Interviewer: The target is a bacterial 3-[(3aS,4S,7aS)-7a-methyl-1,5-dioxo-octahydro-1H-inden-4-yl]propanoyl:CoA ligase, possibly just one domain of it: MIISGGENIYPAEVESVMLGHPDVAEAALIGVPDPEWGEVGRAIVVRRPGSALTEAELLAYLRSRLASYKVPKFVVFVEDLPKTGAGKIDRAMLRRCYGNQ

The starting antibody Fv has a heavy chain (HC) and a light chain (LC), each numbered sequentially: VH: QVQLVQSEAEVKKPGSSVKVSCKASGGSLSKDPFSWVRQAPGQGLEWMGGIILFLRYTNYAQKFQGRVTITADKSTSTAYMELSSLRSEDTAVYYCARYDYWDGLDDEGQTDYWGQGTLVTVSS VL: DIQMTQSPSSLSASVGDRVTITCRASQSIDDELNWYQQKPGKAPKLLIYAAKKLQSGVPSRFSGSGSGTDFTLTISSLQPEDFATYYCQQGWSFPLTFGQGTKVEIK

Designer: All structures and binding effects here are predictions, not measurements, and may be mistaken.

Interviewer: What happens with HC L55S and HC Y101D?

Designer: The design ranks far worse than the start. HC L55, in CDR-H2, lay against target V78 and C97, and HC Y101, in CDR-H3, against M93. No reliable pose emerges with the small polar replacements, perhaps because they cover those nonpolar groups poorly.

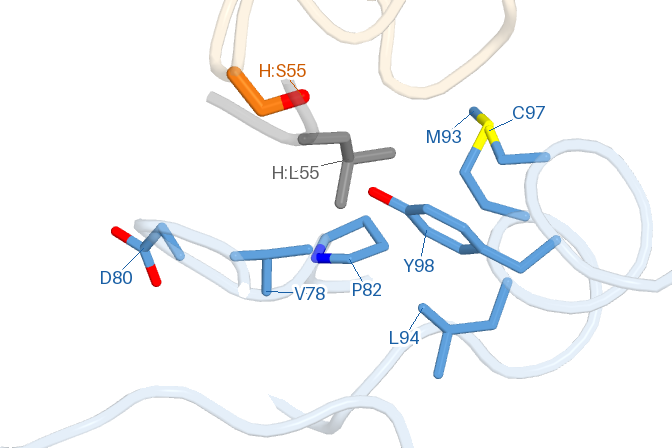
HC L55S near target V78, C97 and Y98, with the old side chain gray, the new one orange and target residues blue. Here and below, any dashes link polar atoms that lie close in one sampled model; the text follows the consensus of the predictions, so the two can differ.

Interviewer: How about HC L105S with LC F94L?

Designer: Predicted affinity decreases. HC 105 has no steady target contact either way. In CDR-L3, LC F94 rested on target R96 and C97, whereas leucine reaches only R96. HC Y101 also loses M93, and new CDR-H2 contacts apparently don't compensate.

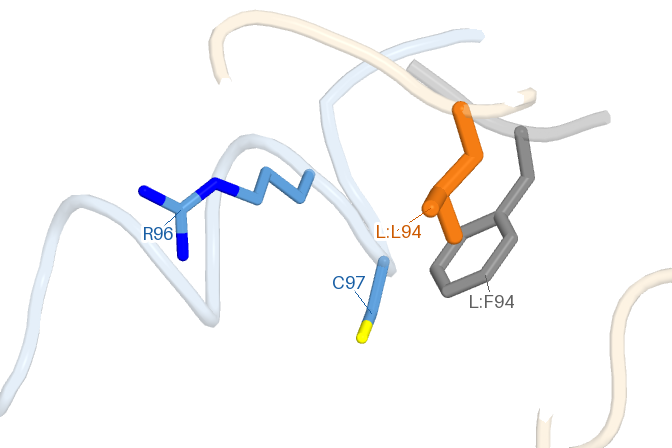
LC F94L beside target R96 and C97.

Interviewer: And HC F54W with HC W102F?

Designer: That comes out far behind in the prediction. HC F54 lay against target D80 and P82 while forming backbone-to-backbone hydrogen bonds with E79 and D80; HC W102 had no steady contact. The new pose is uncertain, but tryptophan may be too bulky beside that target loop.

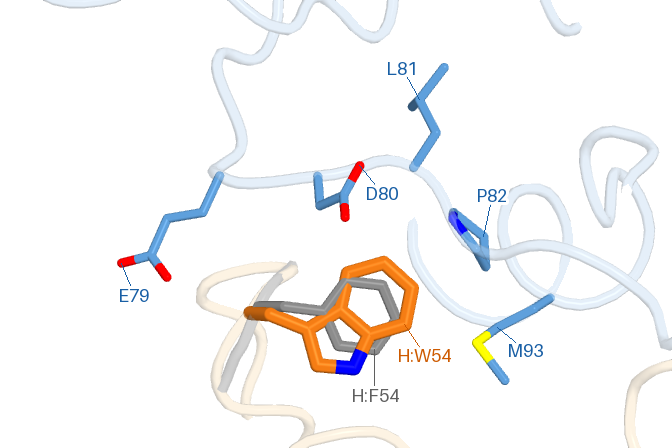
HC F54W beside target E79, D80 and P82.

Interviewer: What do HC L55F and HC Y101R do?

Designer: They are expected to reduce affinity. HC F55 reaches further, adding target P82 and L94, but HC R101 gives up M93 and only grazes D90. HC F54 also loses its backbone bond to E79. The wider contact may come at the cost of the loop's alignment.

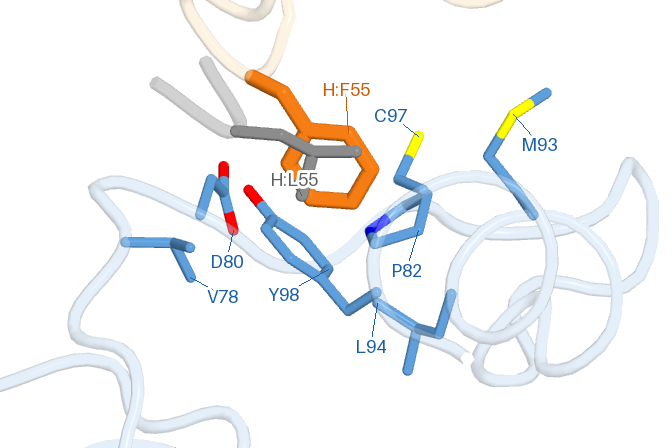
HC L55F among target V78, P82, L94, C97 and Y98.

Interviewer: What about HC L55V alone?

Designer: It ranks far worse. Leucine met target V78 and C97 and made a backbone hydrogen bond to Y98; with valine, the binder cannot be placed reliably. Both are hydrophobic, so length and branching probably matter here too.

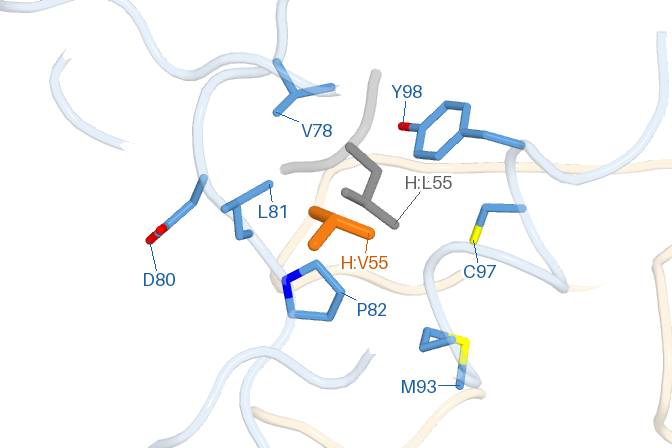
HC L55V near target V78, C97 and Y98.

Interviewer: And HC F54W paired with HC Y57I?

Designer: Predicted affinity decreases sharply. HC Y57, also in CDR-H2, covered target C97 and Y98, and this design has no dependable pose to compare. Tryptophan at HC 54 is again a suspect, though losing the HC 57 ring could contribute.

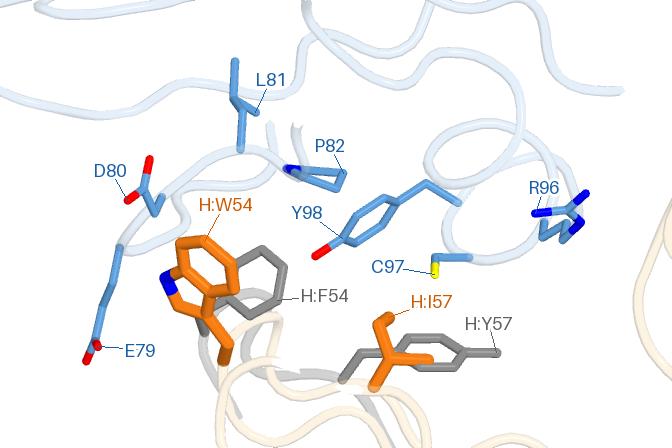
HC F54W and HC Y57I near target E79, D80, P82, C97 and Y98.

Interviewer: How does HC F54I fare?

Designer: It ranks better and becomes the current lead. Isoleucine keeps the backbone bonds to target E79 and D80 and the contacts with D80 and P82. Its neighbor HC L55 now also nestles against L94 and Y98, suggesting that a smaller side chain lets the loop settle closer.

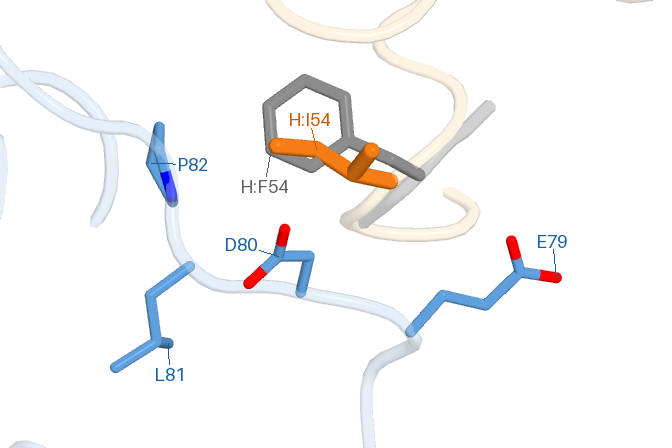
HC F54I beside target E79, D80 and P82.

Interviewer: On that lead, what about HC Y57F and HC E108S?

Designer: The pair comes out ahead in the prediction, and both carry forward. HC F57 still covers target C97 and Y98, so the hydroxyl seems dispensable. In CDR-H3, HC E108 had no steady contact, and serine just brushes R96. These small differences don't explain the gain.

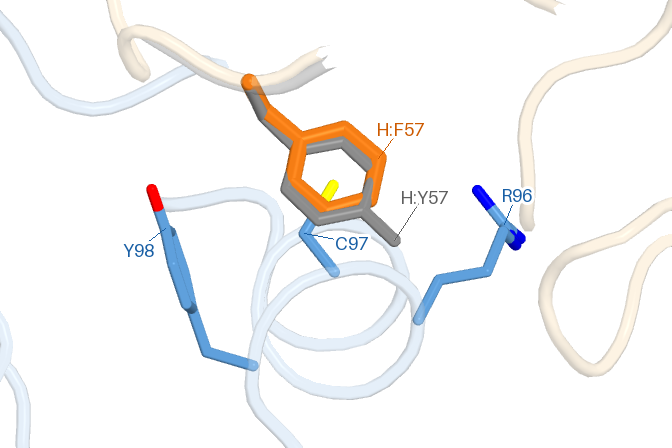
HC Y57F beside target C97 and Y98.

Interviewer: What does HC P33F do in CDR-H1?

Designer: It is expected to reduce affinity. Proline sat against target M93, which the larger phenylalanine hardly reaches. Proline's compact, rigid ring may simply fit this spot better.

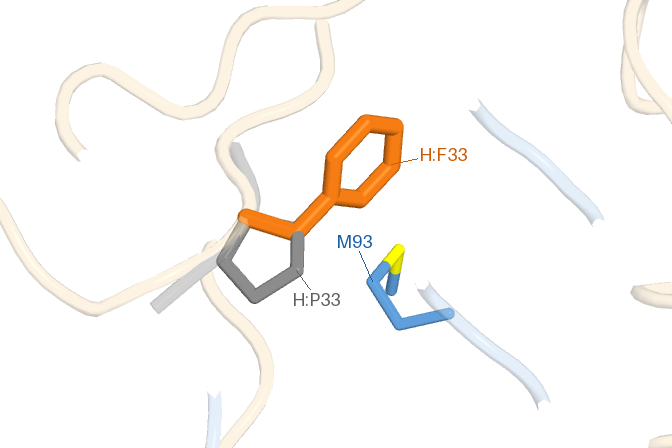
HC P33F beside target M93.

Interviewer: And nearby, HC K31L?

Designer: Predicted affinity is essentially unchanged, so the current lead stays. Neither lysine nor leucine contacts the target steadily, which probably makes the lost charge unimportant.

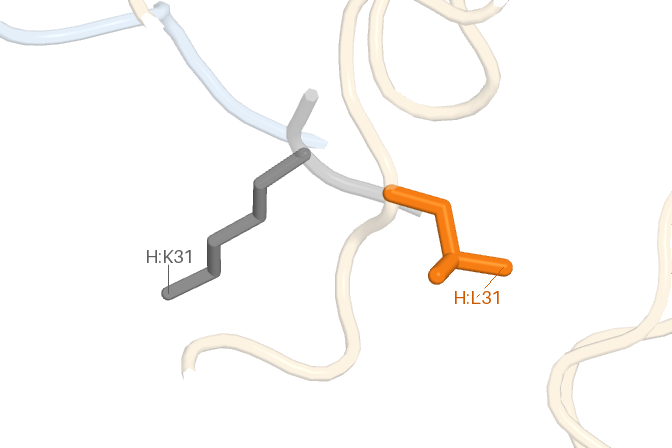
HC K31L, with the old binder overlaid on the new pose and no target residue close enough to draw.

Interviewer: What about HC I52F with LC G91W?

Designer: They are expected to enhance affinity, and this becomes the current lead. In CDR-H2, HC I52 touched target M93; phenylalanine spans both M93 and P82. LC W91 keeps glycine's backbone bond to R96 and adds side-chain contact with it, while LC F94 gains a backbone bond there. Aromatic rings suit both methionine and arginine, so either mutation could be responsible.

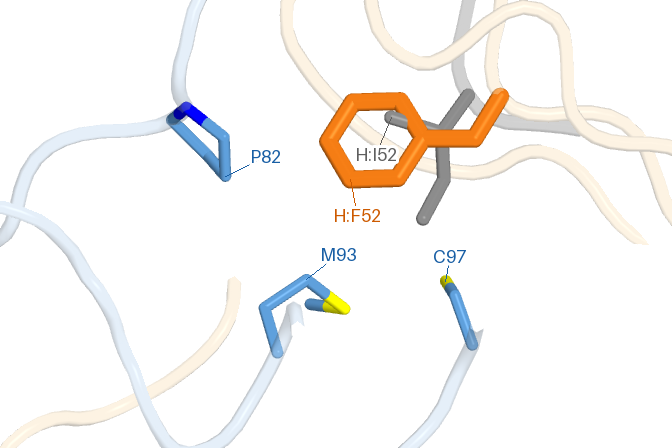
HC I52F near target P82 and M93.

Interviewer: How do HC I54Y and HC D103G compare?

Designer: They rank far worse than the current lead. HC Y54 retains the backbone bonds but loses target P82. In CDR-H3, HC D103 leaned on T84, which glycine scarcely reaches, and HC Y101 loses a contact with D90. A large ring at HC 54 again looks unfavorable, although glycine may also loosen CDR-H3.

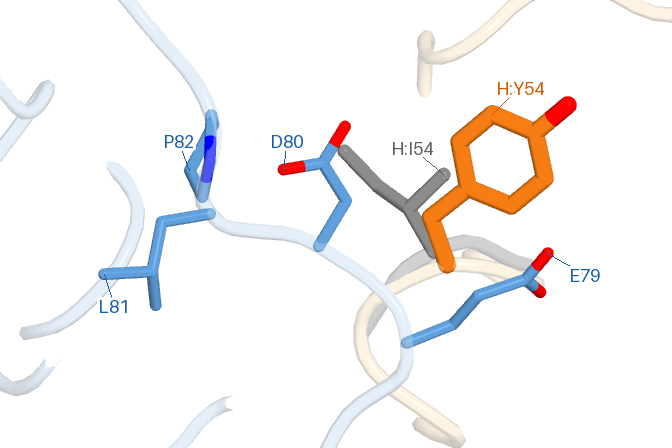
HC I54Y beside target E79, D80 and P82.

Interviewer: And HC R56G with HC Y101S?

Designer: Predicted affinity decreases. HC R56 formed a salt bridge with target E79 and a backbone bond to Y98; glycine only skims Y98. HC Y101 spread across D90, A92, M93 and R96, whereas serine offers just a hydrogen bond to D90. HC F57 also loses Y98. Either truncation could account for the drop.

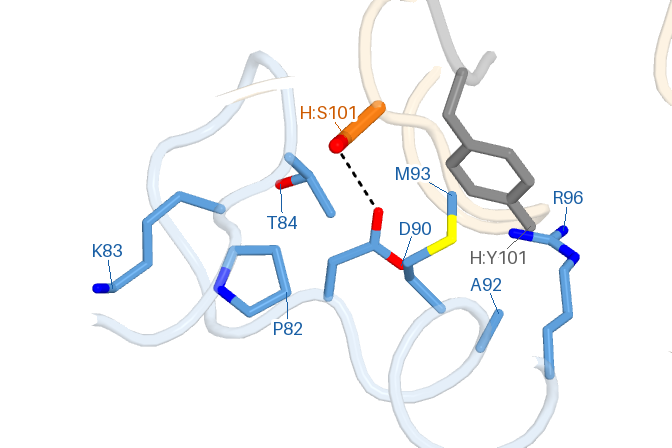
HC Y101S near target D90, A92, M93 and R96.

Interviewer: What about HC D103N and HC D106L?

Designer: The design ranks about the same, and neither is kept. HC 103 loses target T84, HC 106 loses a faint contact with G85, and the salt bridge from HC R56 to E79 disappears. Those contacts may therefore contribute little.

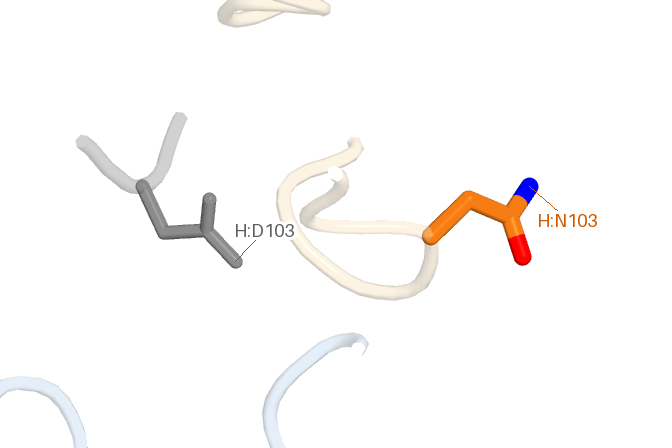
HC D103N, with the old binder overlaid on the new pose and no target residue close enough to draw.

Interviewer: What does LC F94Q do by itself?

Designer: It comes out behind in the prediction. Glutamine keeps the backbone bond and contact with target R96 but, like leucine, misses C97. Heavy-chain contacts with E79, T84 and D90 weaken too, despite light-chain gains at R96 and N100. The ring may help seat the whole binder.

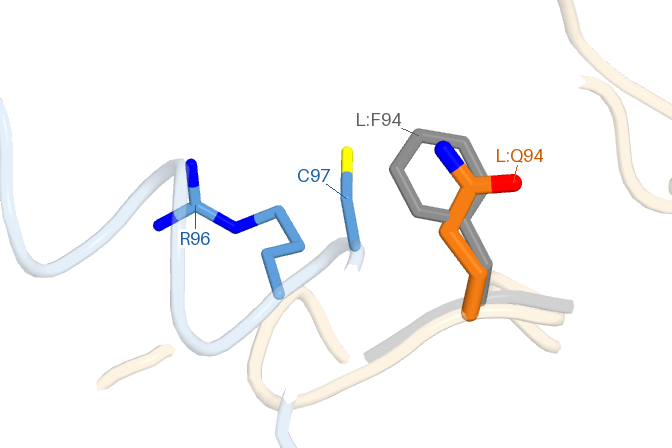
LC F94Q beside target R96 and C97.

Interviewer: And HC F52R with LC W92F?

Designer: A large decrease in affinity is predicted. HC F52 covered target P82 and M93, while LC W92 lay along R95 and made a backbone bond to it. No trustworthy pose remains. A charge against that nonpolar patch is a plausible cause, but the mutations aren't separated.

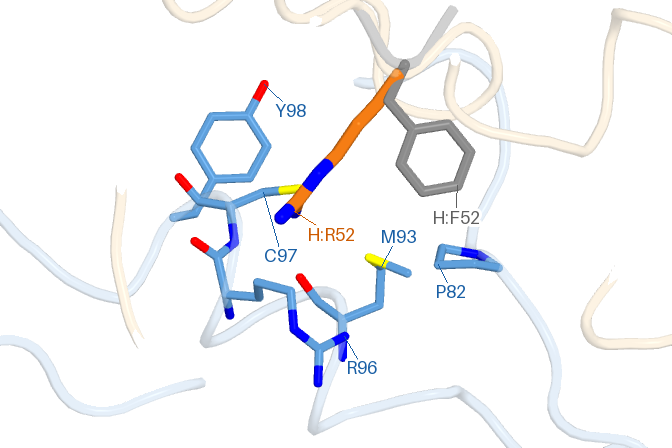
HC F52R near target P82 and M93, with the variant overlaid on the earlier design's pose.

Interviewer: How about LC S93G with LC F94N?

Designer: That ranks worse. LC 93 makes only glancing contacts as either residue. LC N94 hydrogen-bonds to the backbone of target R96, but the ring's snug fit against R96 and C97 is gone, consistent with the other replacements there.

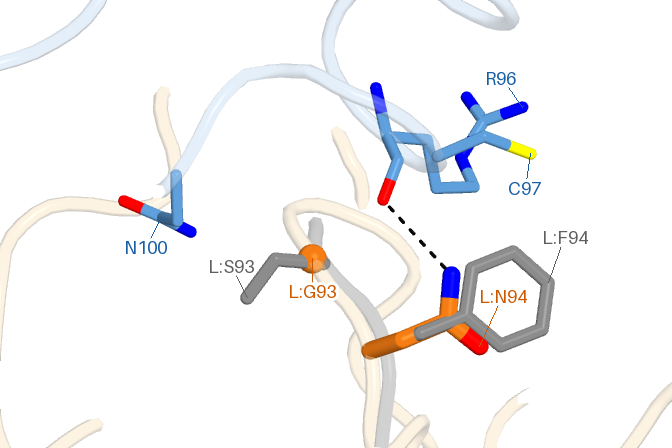
LC F94N and LC S93G near target R96, C97 and N100.

Interviewer: And HC I54A with LC W92Y?

Designer: Predicted affinity holds about level, so the current lead stays. HC A54 loses target P82 but keeps the backbone bonds, and LC Y92 preserves tryptophan's interactions with R95. HC Y101 loses D90. Alanine's showing suggests that backbone pairing matters more at HC 54 than reaching P82.

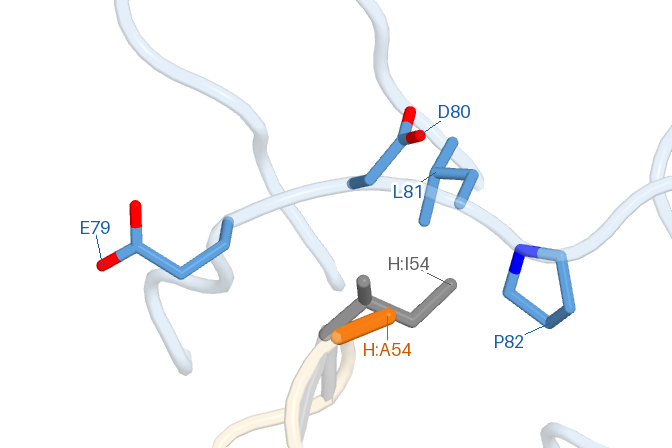
HC I54A beside target E79, D80 and P82.

Interviewer: Which design is best overall?

Designer: The one carrying HC I52F, F54I, Y57F and E108S with LC G91W. It ranks far better than the start, and its predicted interface is confident: VH: QVQLVQSEAEVKKPGSSVKVSCKASGGSLSKDPFSWVRQAPGQGLEWMGGIFLILRFTNYAQKFQGRVTITADKSTSTAYMELSSLRSEDTAVYYCARYDYWDGLDDSGQTDYWGQGTLVTVSS VL: DIQMTQSPSSLSASVGDRVTITCRASQSIDDELNWYQQKPGKAPKLLIYAAKKLQSGVPSRFSGSGSGTDFTLTISSLQPEDFATYYCQQWWSFPLTFGQGTKVEIK

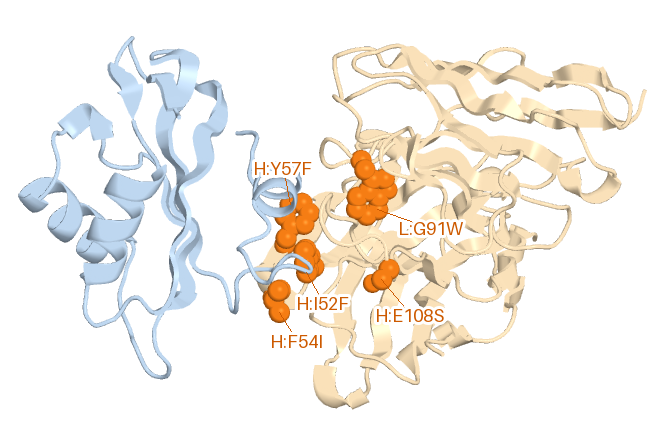
The final complex, with the target pale blue, the binder pale orange and side chains that differ from the start as orange spheres.

Interviewer: What does this target want from a binder?

Designer: The predictions favor a largely hydrophobic CDR-H2 bridging the target's V78–P82 loop and A92–Y98 helix. That means a modest aliphatic residue at HC 54, backbone-paired with E79 and D80, leucine at HC 55, and phenylalanine at HC 52 and 57. HC P33 and Y101 help cover M93, and HC R56 faces E79, though its salt bridge seems dispensable.

On the light chain, they favor aromatics at LC 91, 92 and 94 around target R95, R96 and C97, with LC E32 forming salt bridges to those arginines.

They disfavor bulky rings at HC 33 or 54, shortening HC L55 and removing the LC F94 ring. Arginine at HC 52 and replacements for HC Y101 also look unfavorable, though those appear only alongside other mutations.